# Shaping a nanobody against a bacterial heavy metal transport protein

A phenylalanine set in a helix, with leucines and charged side chains for neighbours, is the most distinctive residue of the surface explored here. It belongs to the target, a bacterial heavy metal transport/detoxification protein, or possibly one domain of it. The binder is a nanobody of 116 residues. Every structure and binding effect described here is inferred by computation, and none has been observed in an experiment.

Target sequence: MIIAQNSNAKANFKVDGVCGMCKVRIENSTIKLKGVKSSKWNVNTGQISLIFNEKKIKLNDIHQFIADLGHDTDKIKAPDLAYNSLDACCKYRDPTVVMDHQ

Starting nanobody: QVQLVESGGGLVQPRGSLRLSCAASGFTGRILDMSWYRQAPGKEREMVSTIFFRLGYTNYSDSVKGRFTISRDNAKNTVYLHMNSLKPEDTAVYYCNALLPFGNPWGQGTQVTVSS

Modelled complex:
Amino acid sequence: MIIAQNSNAKANFKVDGVCGMCKVRIENSTIKLKGVKSSKWNVNTGQISLIFNEKKIKLNDIHQFIADLGHDTDKIKAPDLAYNSLDACCKYRDPTVVMDHQ
Amino acid sequence: QVQLVESGGGLVQPRGSLRLSCAASGFTGRILDMSWYRQAPGKEREMVSTIFFRLGYTNYSDSVKGRFTISRDNAKNTVYLHMNSLKPEDTAVYYCNALLPFGNPWGQGTQVTVSS
Repeated sequence: MIIAQNSNAKANFKVDGVCGMCKVRIENSTIKLKGVKSSKWNVNTGQISLIFNEKKIKLNDIHQFIADLGHDTDKIKAPDLAYNSLDACCKYRDPTVVMDHQ
Repeated sequence: QVQLVESGGGLVQPRGSLRLSCAASGFTGRILDMSWYRQAPGKEREMVSTIFFRLGYTNYSDSVKGRFTISRDNAKNTVYLHMNSLKPEDTAVYYCNALLPFGNPWGQGTQVTVSS
């Protein structure tokens, strides 16, 4: 089966984070990836909305890149070293931090 | 404490070549990408090229495509910017930048001057 690759593919998925600092980190890092055309992470829902060229980058590679940055996705957990390096206000695995931002 | 040390800048004639180096040290964990940026007097800093360590691909600004090549030496955590067919408009301070989970450090910059 030959599957046509979409130069303007859309994806939405959960990325764990709690604050505007997380938004800046996630959006500014992912927009540099070759083929990523739009990256919007909503702090209130935790959803990232992407437009990207499937000929240049695969969705799973975007998930892995975000996880390596320290942010769990609904598919890939961040390594503990990356997560532990986040600023205290970005520690989304801590329920107290999440609660303080709601 | 992460350190990025650029080298290889200098004065070069038009259509000449230079190789810039950026060596990263003093870090734990994984570098996700390394980038070259440049800033000419009176202009905003702009991205020139990025190399993504896990993904293994490169990205270039339109102004340098076909003339510049970014590469890395995995053994040394060093990236290079091979600059060919240099033009006076390539004159700028070139900065190295690394993306790590804990930060996004910058180097001190190296001056590249292409004589007119």

Residues are numbered sequentially along each chain, without an antibody numbering scheme. Each round mutates the best design so far, called the template, and is judged against it. The first template is the starting nanobody, which has no reliably modelled position on the target.

## Round 1: F52L/P101V/F102L

Which way does F52L/P101V/F102L shift affinity for the target?

Downward, according to the prediction. Leucines replace aromatic rings in CDR2 and CDR3, and valine replaces a rigid CDR3 proline. Neither design can be placed with confidence, so there are no contacts to explain the drop.

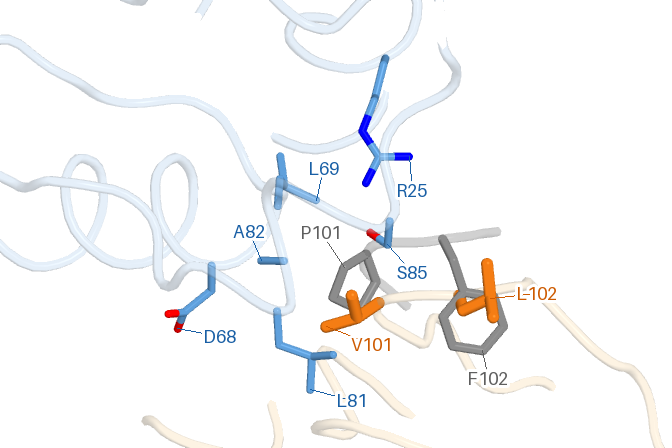
P101V and F102L near target R25, L69 and S85, with old side chains in gray, new ones in orange and target residues in blue. Only one of the repeated predictions is pictured each time, with dashes for its possible hydrogen bonds; the text goes by what most predictions agree on, which may be fewer bonds.

## Round 2: F52Y

How does the F52Y variant bind compared with the template?

It is predicted to bind more weakly. Tyrosine adds a hydroxyl to the CDR2 ring, but this alone does not settle the nanobody on the target, and the cause is unclear.

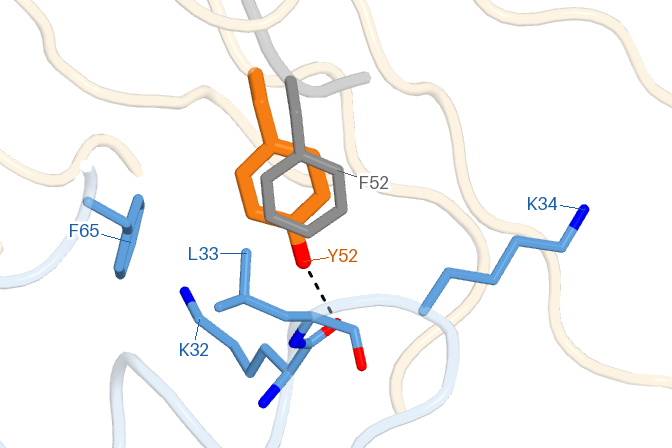
F52Y with target K32, L33, K34 and F65.

## Round 3: S35D/L99S

Is the S35D/L99S variant going to bind worse?

Yes, worse is the expectation. CDR1 gains a negative charge and CDR3 loses a hydrophobic side chain. The docking remains uncertain, so neither change can be tied to a contact.

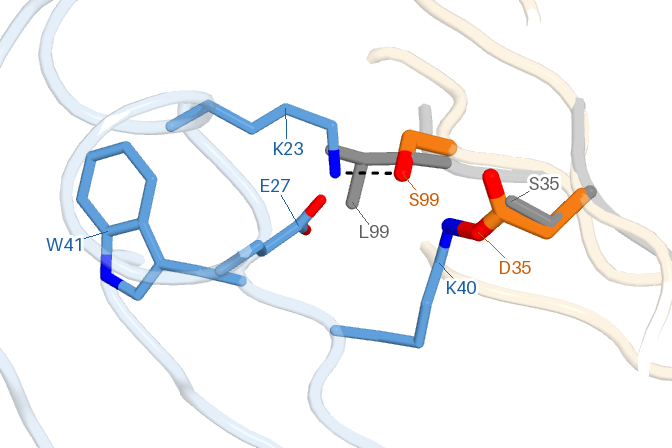
S35D and L99S near target K23, E27, K40 and W41, with the old binder overlaid on the new pose.

## Round 4: F52S/Y57F

What is the expected outcome of F52S/Y57F?

Probably diminished binding. CDR2 gives up a ring at position 52 and a hydroxyl at 57. Again no dependable interface forms, and the starting nanobody stays the template.

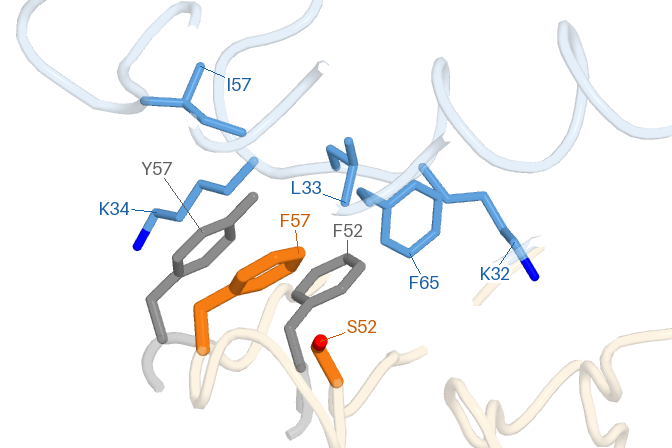
F52S and Y57F with target K32, L33, I57 and F65.

## Round 5: R30L/L32V/F52Y

Should R30L/L32V/F52Y be avoided?

No, it boosts predicted binding and becomes the template. A well-defined complex now appears. In CDR1, binder L30 rests against target D68, while V32 nestles against target F65, D68 and L69. In CDR2, Y52 touches target L33 and F65 and hydrogen-bonds to the backbone of target K32.

F52Y was unhelpful alone, so the CDR1 mutations probably matter, either themselves or in concert with it. Their compact nonpolar side chains plausibly suit the patch around target F65 and L69.

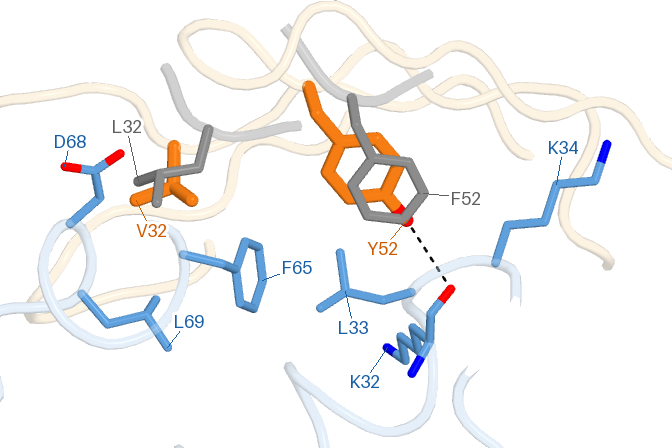
F52Y and L32V with target K32, L33, F65, D68 and L69.

## Round 6: L55V/Y57R/L99R

Should I expect L55V/Y57R/L99R to leave binding intact, or change it?

Expect a large change for the worse. In the template, binder L55 lies against target D61, Q64 and F65. Binder Y57 meets target I57 and hydrogen-bonds to D61, and binder L99 covers target F65 and L69.

The variant has no dependable placement. Arginine at 99 would press a charge against hydrophobic residues, a plausible cost, though the other mutations may contribute.

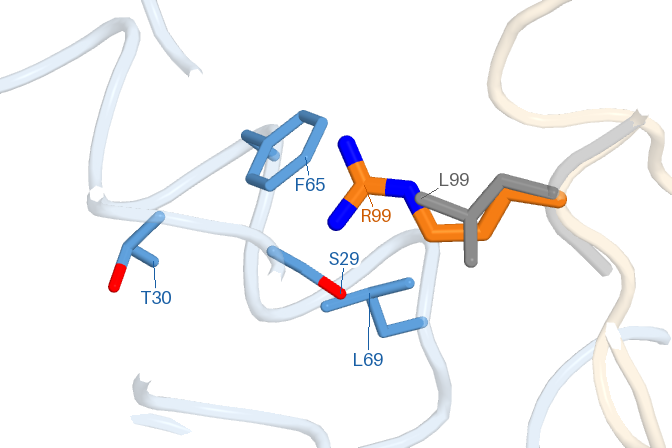
L99R near target S29, T30, F65 and L69, with the variant overlaid on the earlier design's pose.

## Round 7: L30N/V32L

In which direction does L30N/V32L move affinity?

Sharply downward, in the model, and the defined complex is lost. Polar asparagine replaces the leucine that leaned on target D68. The longer leucine replaces the valine fitted against target F65, D68 and L69. Either could unseat CDR1, and this round cannot separate them.

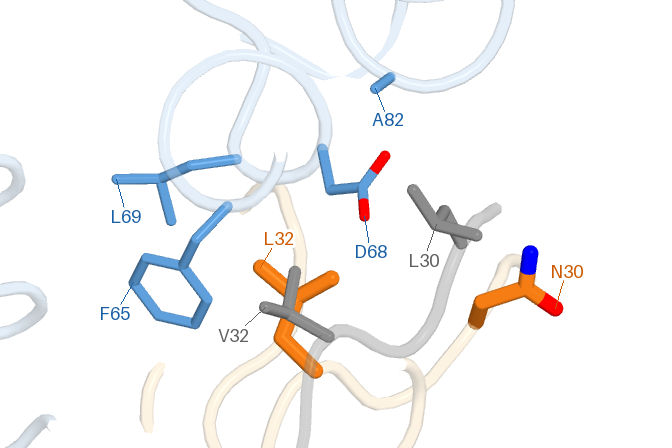
L30N and V32L with target F65, D68, L69 and A82.

## Round 8: R54P/L55R/Y57G

How does R54P/L55R/Y57G compare with the template?

It is predicted to bind far more weakly, with no trustworthy docking. Binder R54 normally lies along target Q64 and forms a salt bridge with D68, which proline cannot do. Arginine at 55 brings a charge toward target F65, and glycine at 57 removes the side chain that reached target I57 and D61. Together they probably strip away much of CDR2's grip.

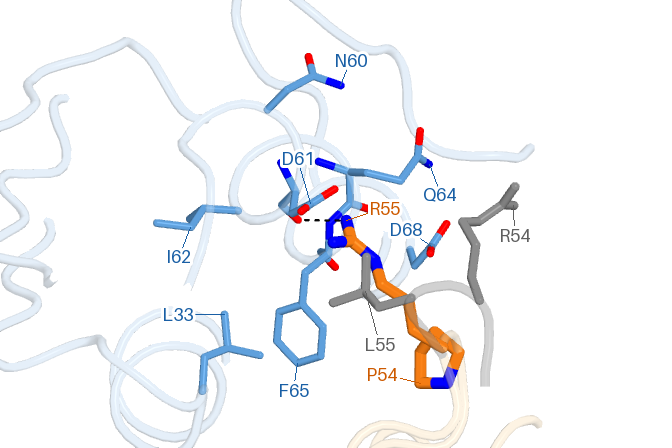
R54P and L55R with target D61, Q64, F65 and D68.

## Round 9: N59W

Is the N59W variant going to bind worse?

Yes, much worse by prediction. Binder N59, in CDR2, sits against K34 in a target loop. With tryptophan there, the nanobody can no longer be placed reliably. Although an indole can stack on a lysine, this spot may lack room for it.

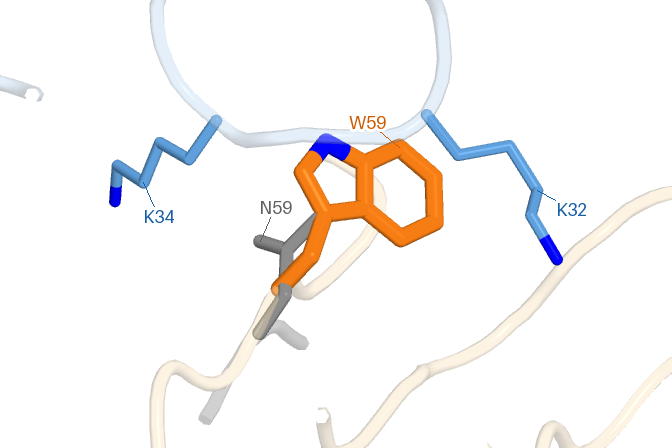
N59W with target K32 and K34.

## Round 10: D33L

What binding outcome is expected from D33L?

Probably much improved binding, and the variant becomes the template. Binder D33, in CDR1, only grazed target F65. Leucine makes full contact with that ring and also with target K32. The likely benefit is that a charge, costly to bury, gives way to a nonpolar side chain suited to the ring and the lysine's hydrocarbon stem.

The neighbours adjust. Binder Y52 trades its hydrogen bond to the target K32 backbone for bonds to target D68 and the F65 backbone, while binder N59 takes over at K32. Binder L55 and L99 lose touch with F65.

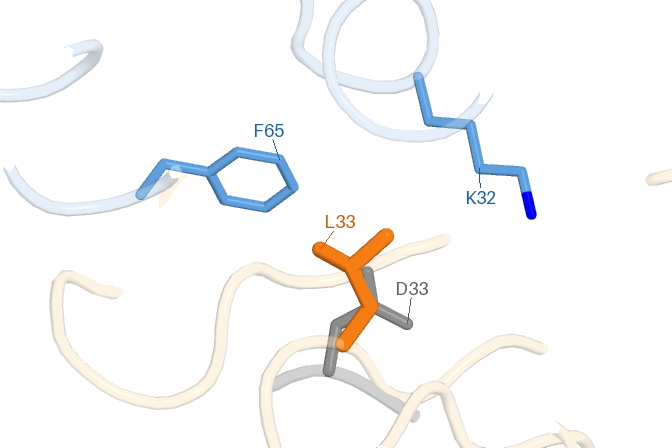
D33L with target K32 and F65.

## Round 11: L30I/F102N

Should L30I/F102N be avoided?

No, computed binding improves, and both mutations pass into the template. Binder L30 touched only target D68, whereas isoleucine also reaches L81 and A82. In CDR3, asparagine keeps the contact that F102 had with target S85 and adds a hydrogen bond to its backbone. Binder N59 loses its bond to target K32.

Broader nonpolar contact and a polar partner for S85 could each help, so the credit stays with the pair.

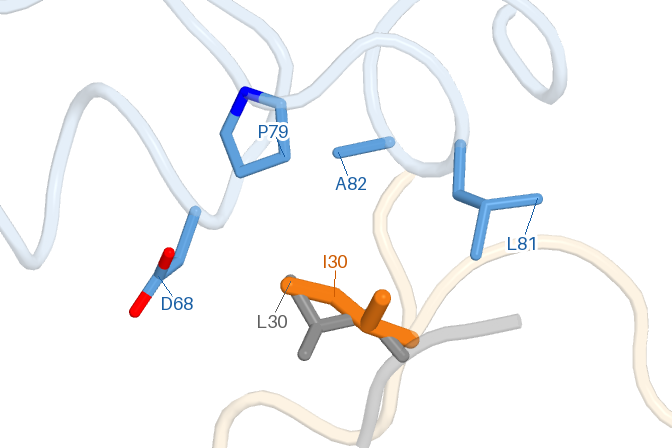
L30I with target D68, P79, L81 and A82.

## Round 12: V32A/N59Y/P101F

Should I expect V32A/N59Y/P101F to preserve binding, or change it?

It should change greatly for the worse, as the modelled complex loses its definition. Alanine offers less to target F65 and L69 than valine does. Tyrosine at 59 echoes the bulky ring tried in round 9. Phenylalanine replaces binder P101, which tucks against target L69 and A82 while its backbone hydrogen-bonds to target R25. Any of these could spoil the fit.

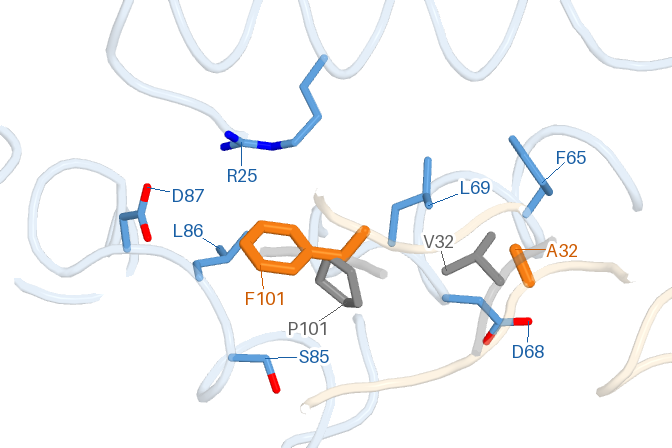
V32A and P101F with target R25, F65, L69 and S85.

## Round 13: Y57L/P101I/N104R

Which way does Y57L/P101I/N104R shift affinity?

Predicted affinity falls steeply, and the docking becomes uncertain. Leucine cannot reproduce the hydrogen bond from binder Y57 to target D61. Isoleucine lacks the proline ring that may hold CDR3 in shape. Binder N104 only brushed target K32, and arginine there could repel that lysine. Their separate effects are unknown.

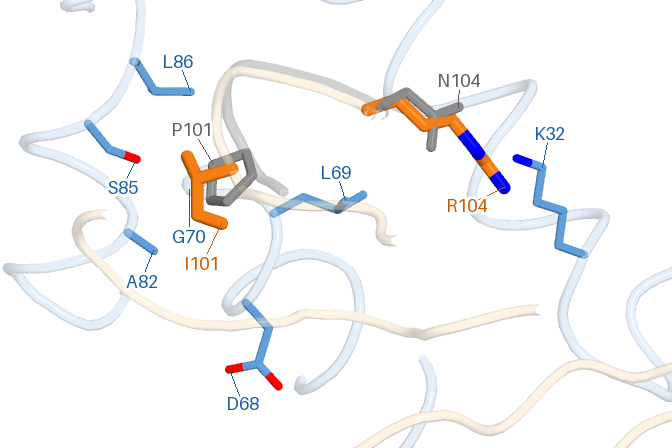
P101I and N104R near target K32, L69, A82 and S85, with the variant overlaid on the earlier design's pose.

## Round 14: V32L/Y57T

How does the V32L/Y57T variant bind relative to the template?

Far more weakly, the model suggests, although it stays docked. Leucine at 32 meets the same target residues as valine, but the short threonine loses Y57's hold on target I57 and D61.

Elsewhere, binder I30 leaves target L81, binder L33 leaves target K32, and binder Y52 swaps a backbone hydrogen bond at target Q64 for one at K34. New contacts from binder L99 to target F65 and binder N104 to target K32 apparently do not compensate.

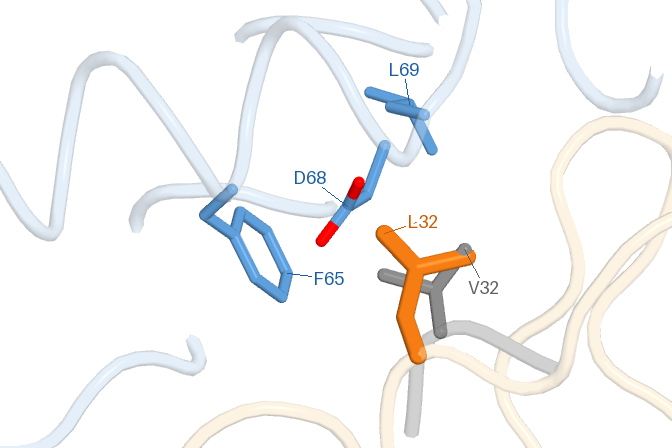
V32L with target F65, D68 and L69.

## Round 15: R54F/L55P/P101N

Is the R54F/L55P/P101N variant going to bind worse?

Yes, it is expected to bind far worse. Phenylalanine at 54 still touches target Q64 but gives up the salt bridge to D68. Proline at 55 keeps the contact with target D61. Asparagine at 101 retains the proline's contacts and adds hydrogen bonds to target S85 and the A82 backbone.

Binder L33, however, pulls away from target K32 and F65. The new bonds at the edge seem a poor trade for the lost salt bridge and central packing.

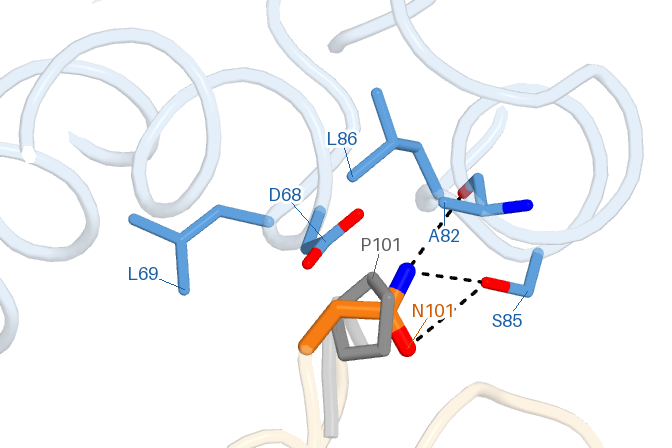
P101N with target L69, A82, S85 and L86.

## Round 16: Y52F

What is the expected outcome of Y52F?

Probably unchanged binding, so the template keeps its tyrosine. Removing the hydroxyl eliminates hydrogen bonds to target D68 and the backbones of Q64 and F65. The ring still rests on target L33 and F65 and now on Q64 too. Binder L55 also reaches Q64, and binder N59 regains its bond to target K32.

The ring therefore seems to do most of the work, with the hydroxyl's bonds either replaceable or worth little more than bonds to water.

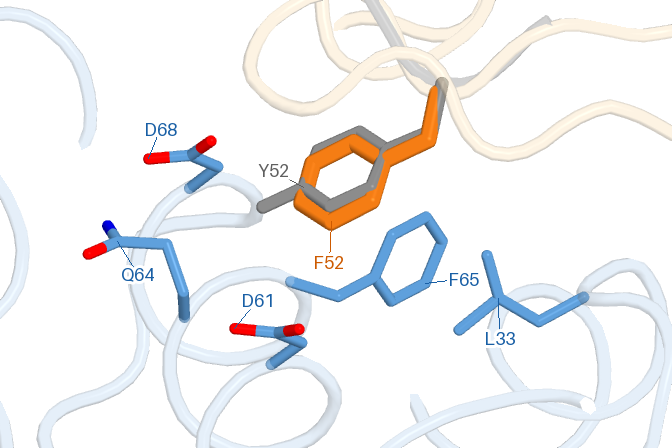
Y52F with target L33, Q64, F65 and D68.

## Round 17: R54H

Should R54H be avoided?

Yes, predicted binding drops heavily. Histidine still touches target Q64 and D68 and hydrogen-bonds to both, but it is shorter and mostly uncharged, and the salt bridge disappears. Binder L33 also leaves target K32, and binder Y52 loses its bonds to the target backbone. Extra packing by binder L55 and L99 does not make up the difference. Target D68 appears to prefer a long, positively charged partner here.

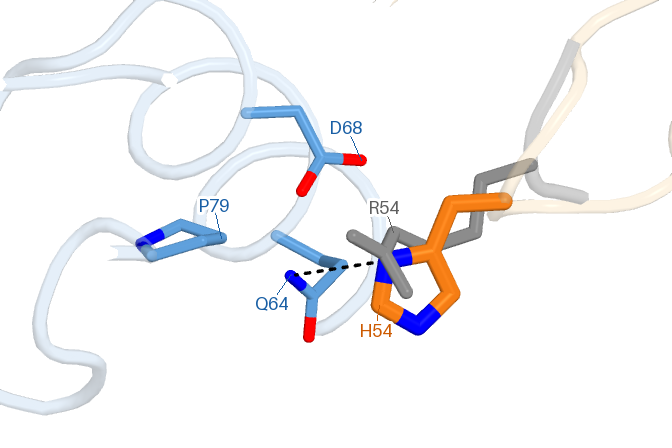
R54H with target Q64, D68 and P79.

## Round 18: V32L

Should I expect V32L to leave binding intact, or change it?

Expect it to become much worse. Leucine touches target F65, D68 and L69 just as valine does, so the identity of its partners does not explain the loss. However, binder L99 separates from target L69, and binder Y52 loses its bond to the target Q64 backbone. The longer side chain may prop the interface open, which would also fit rounds 7 and 14.

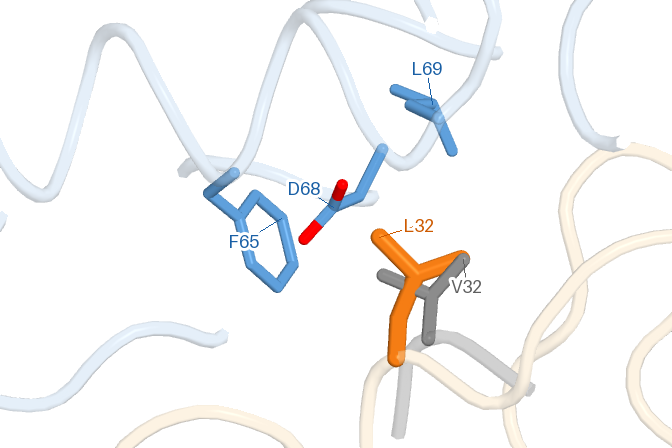
V32L with target F65, D68 and L69.

## The resulting design

The overall best is the template from round 11, carrying R30I/L32V/D33L/F52Y/F102N relative to the start. It is predicted to bind far better than the starting nanobody, through a confidently modelled interface.

Final nanobody: QVQLVESGGGLVQPRGSLRLSCAASGFTGIIVLMSWYRQAPGKEREMVSTIYFRLGYTNYSDSVKGRFTISRDNAKNTVYLHMNSLKPEDTAVYYCNALLPNGNPWGQGTQVTVSS

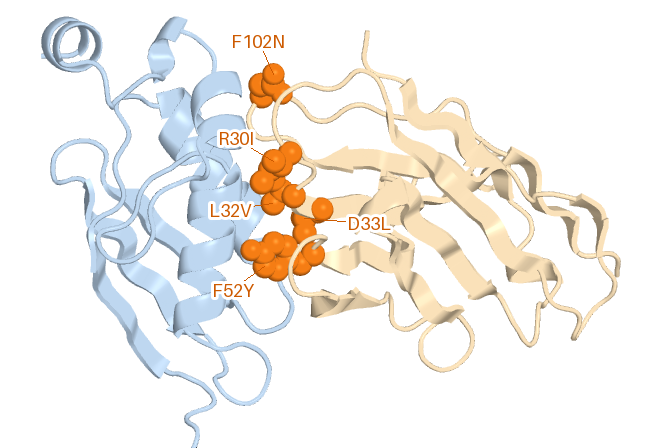
The whole final complex, with the target in pale blue, the binder in pale orange and side chains that differ from the start as orange spheres.

## What does this target want from a binder?

The predictions favor a snug nonpolar cover over target F65 and L69. On the binder, that means a compact valine at 32, leucine rather than aspartate at 33, and an aromatic ring at 52, where tyrosine and phenylalanine serve about equally. Binder L99 and P101 complete the cover at target L69, though neither was changed alone.

Around that core, they favor arginine at binder position 54 to pair with target D68. Binder L55 and Y57 meet target D61, and binder I30 and N102 extend the interface to target L81, A82 and S85. Support for these four comes only from combined mutations.

The predictions argue against leucine at binder position 32, histidine at 54 and bulky rings at 59 beside target K34. Framework K65 of the binder also lies near that lysine, a possible repulsion that goes untested. Extra hydrogen bonds are no guarantee of better predicted binding, especially when they come at the expense of the central fit or the salt bridge.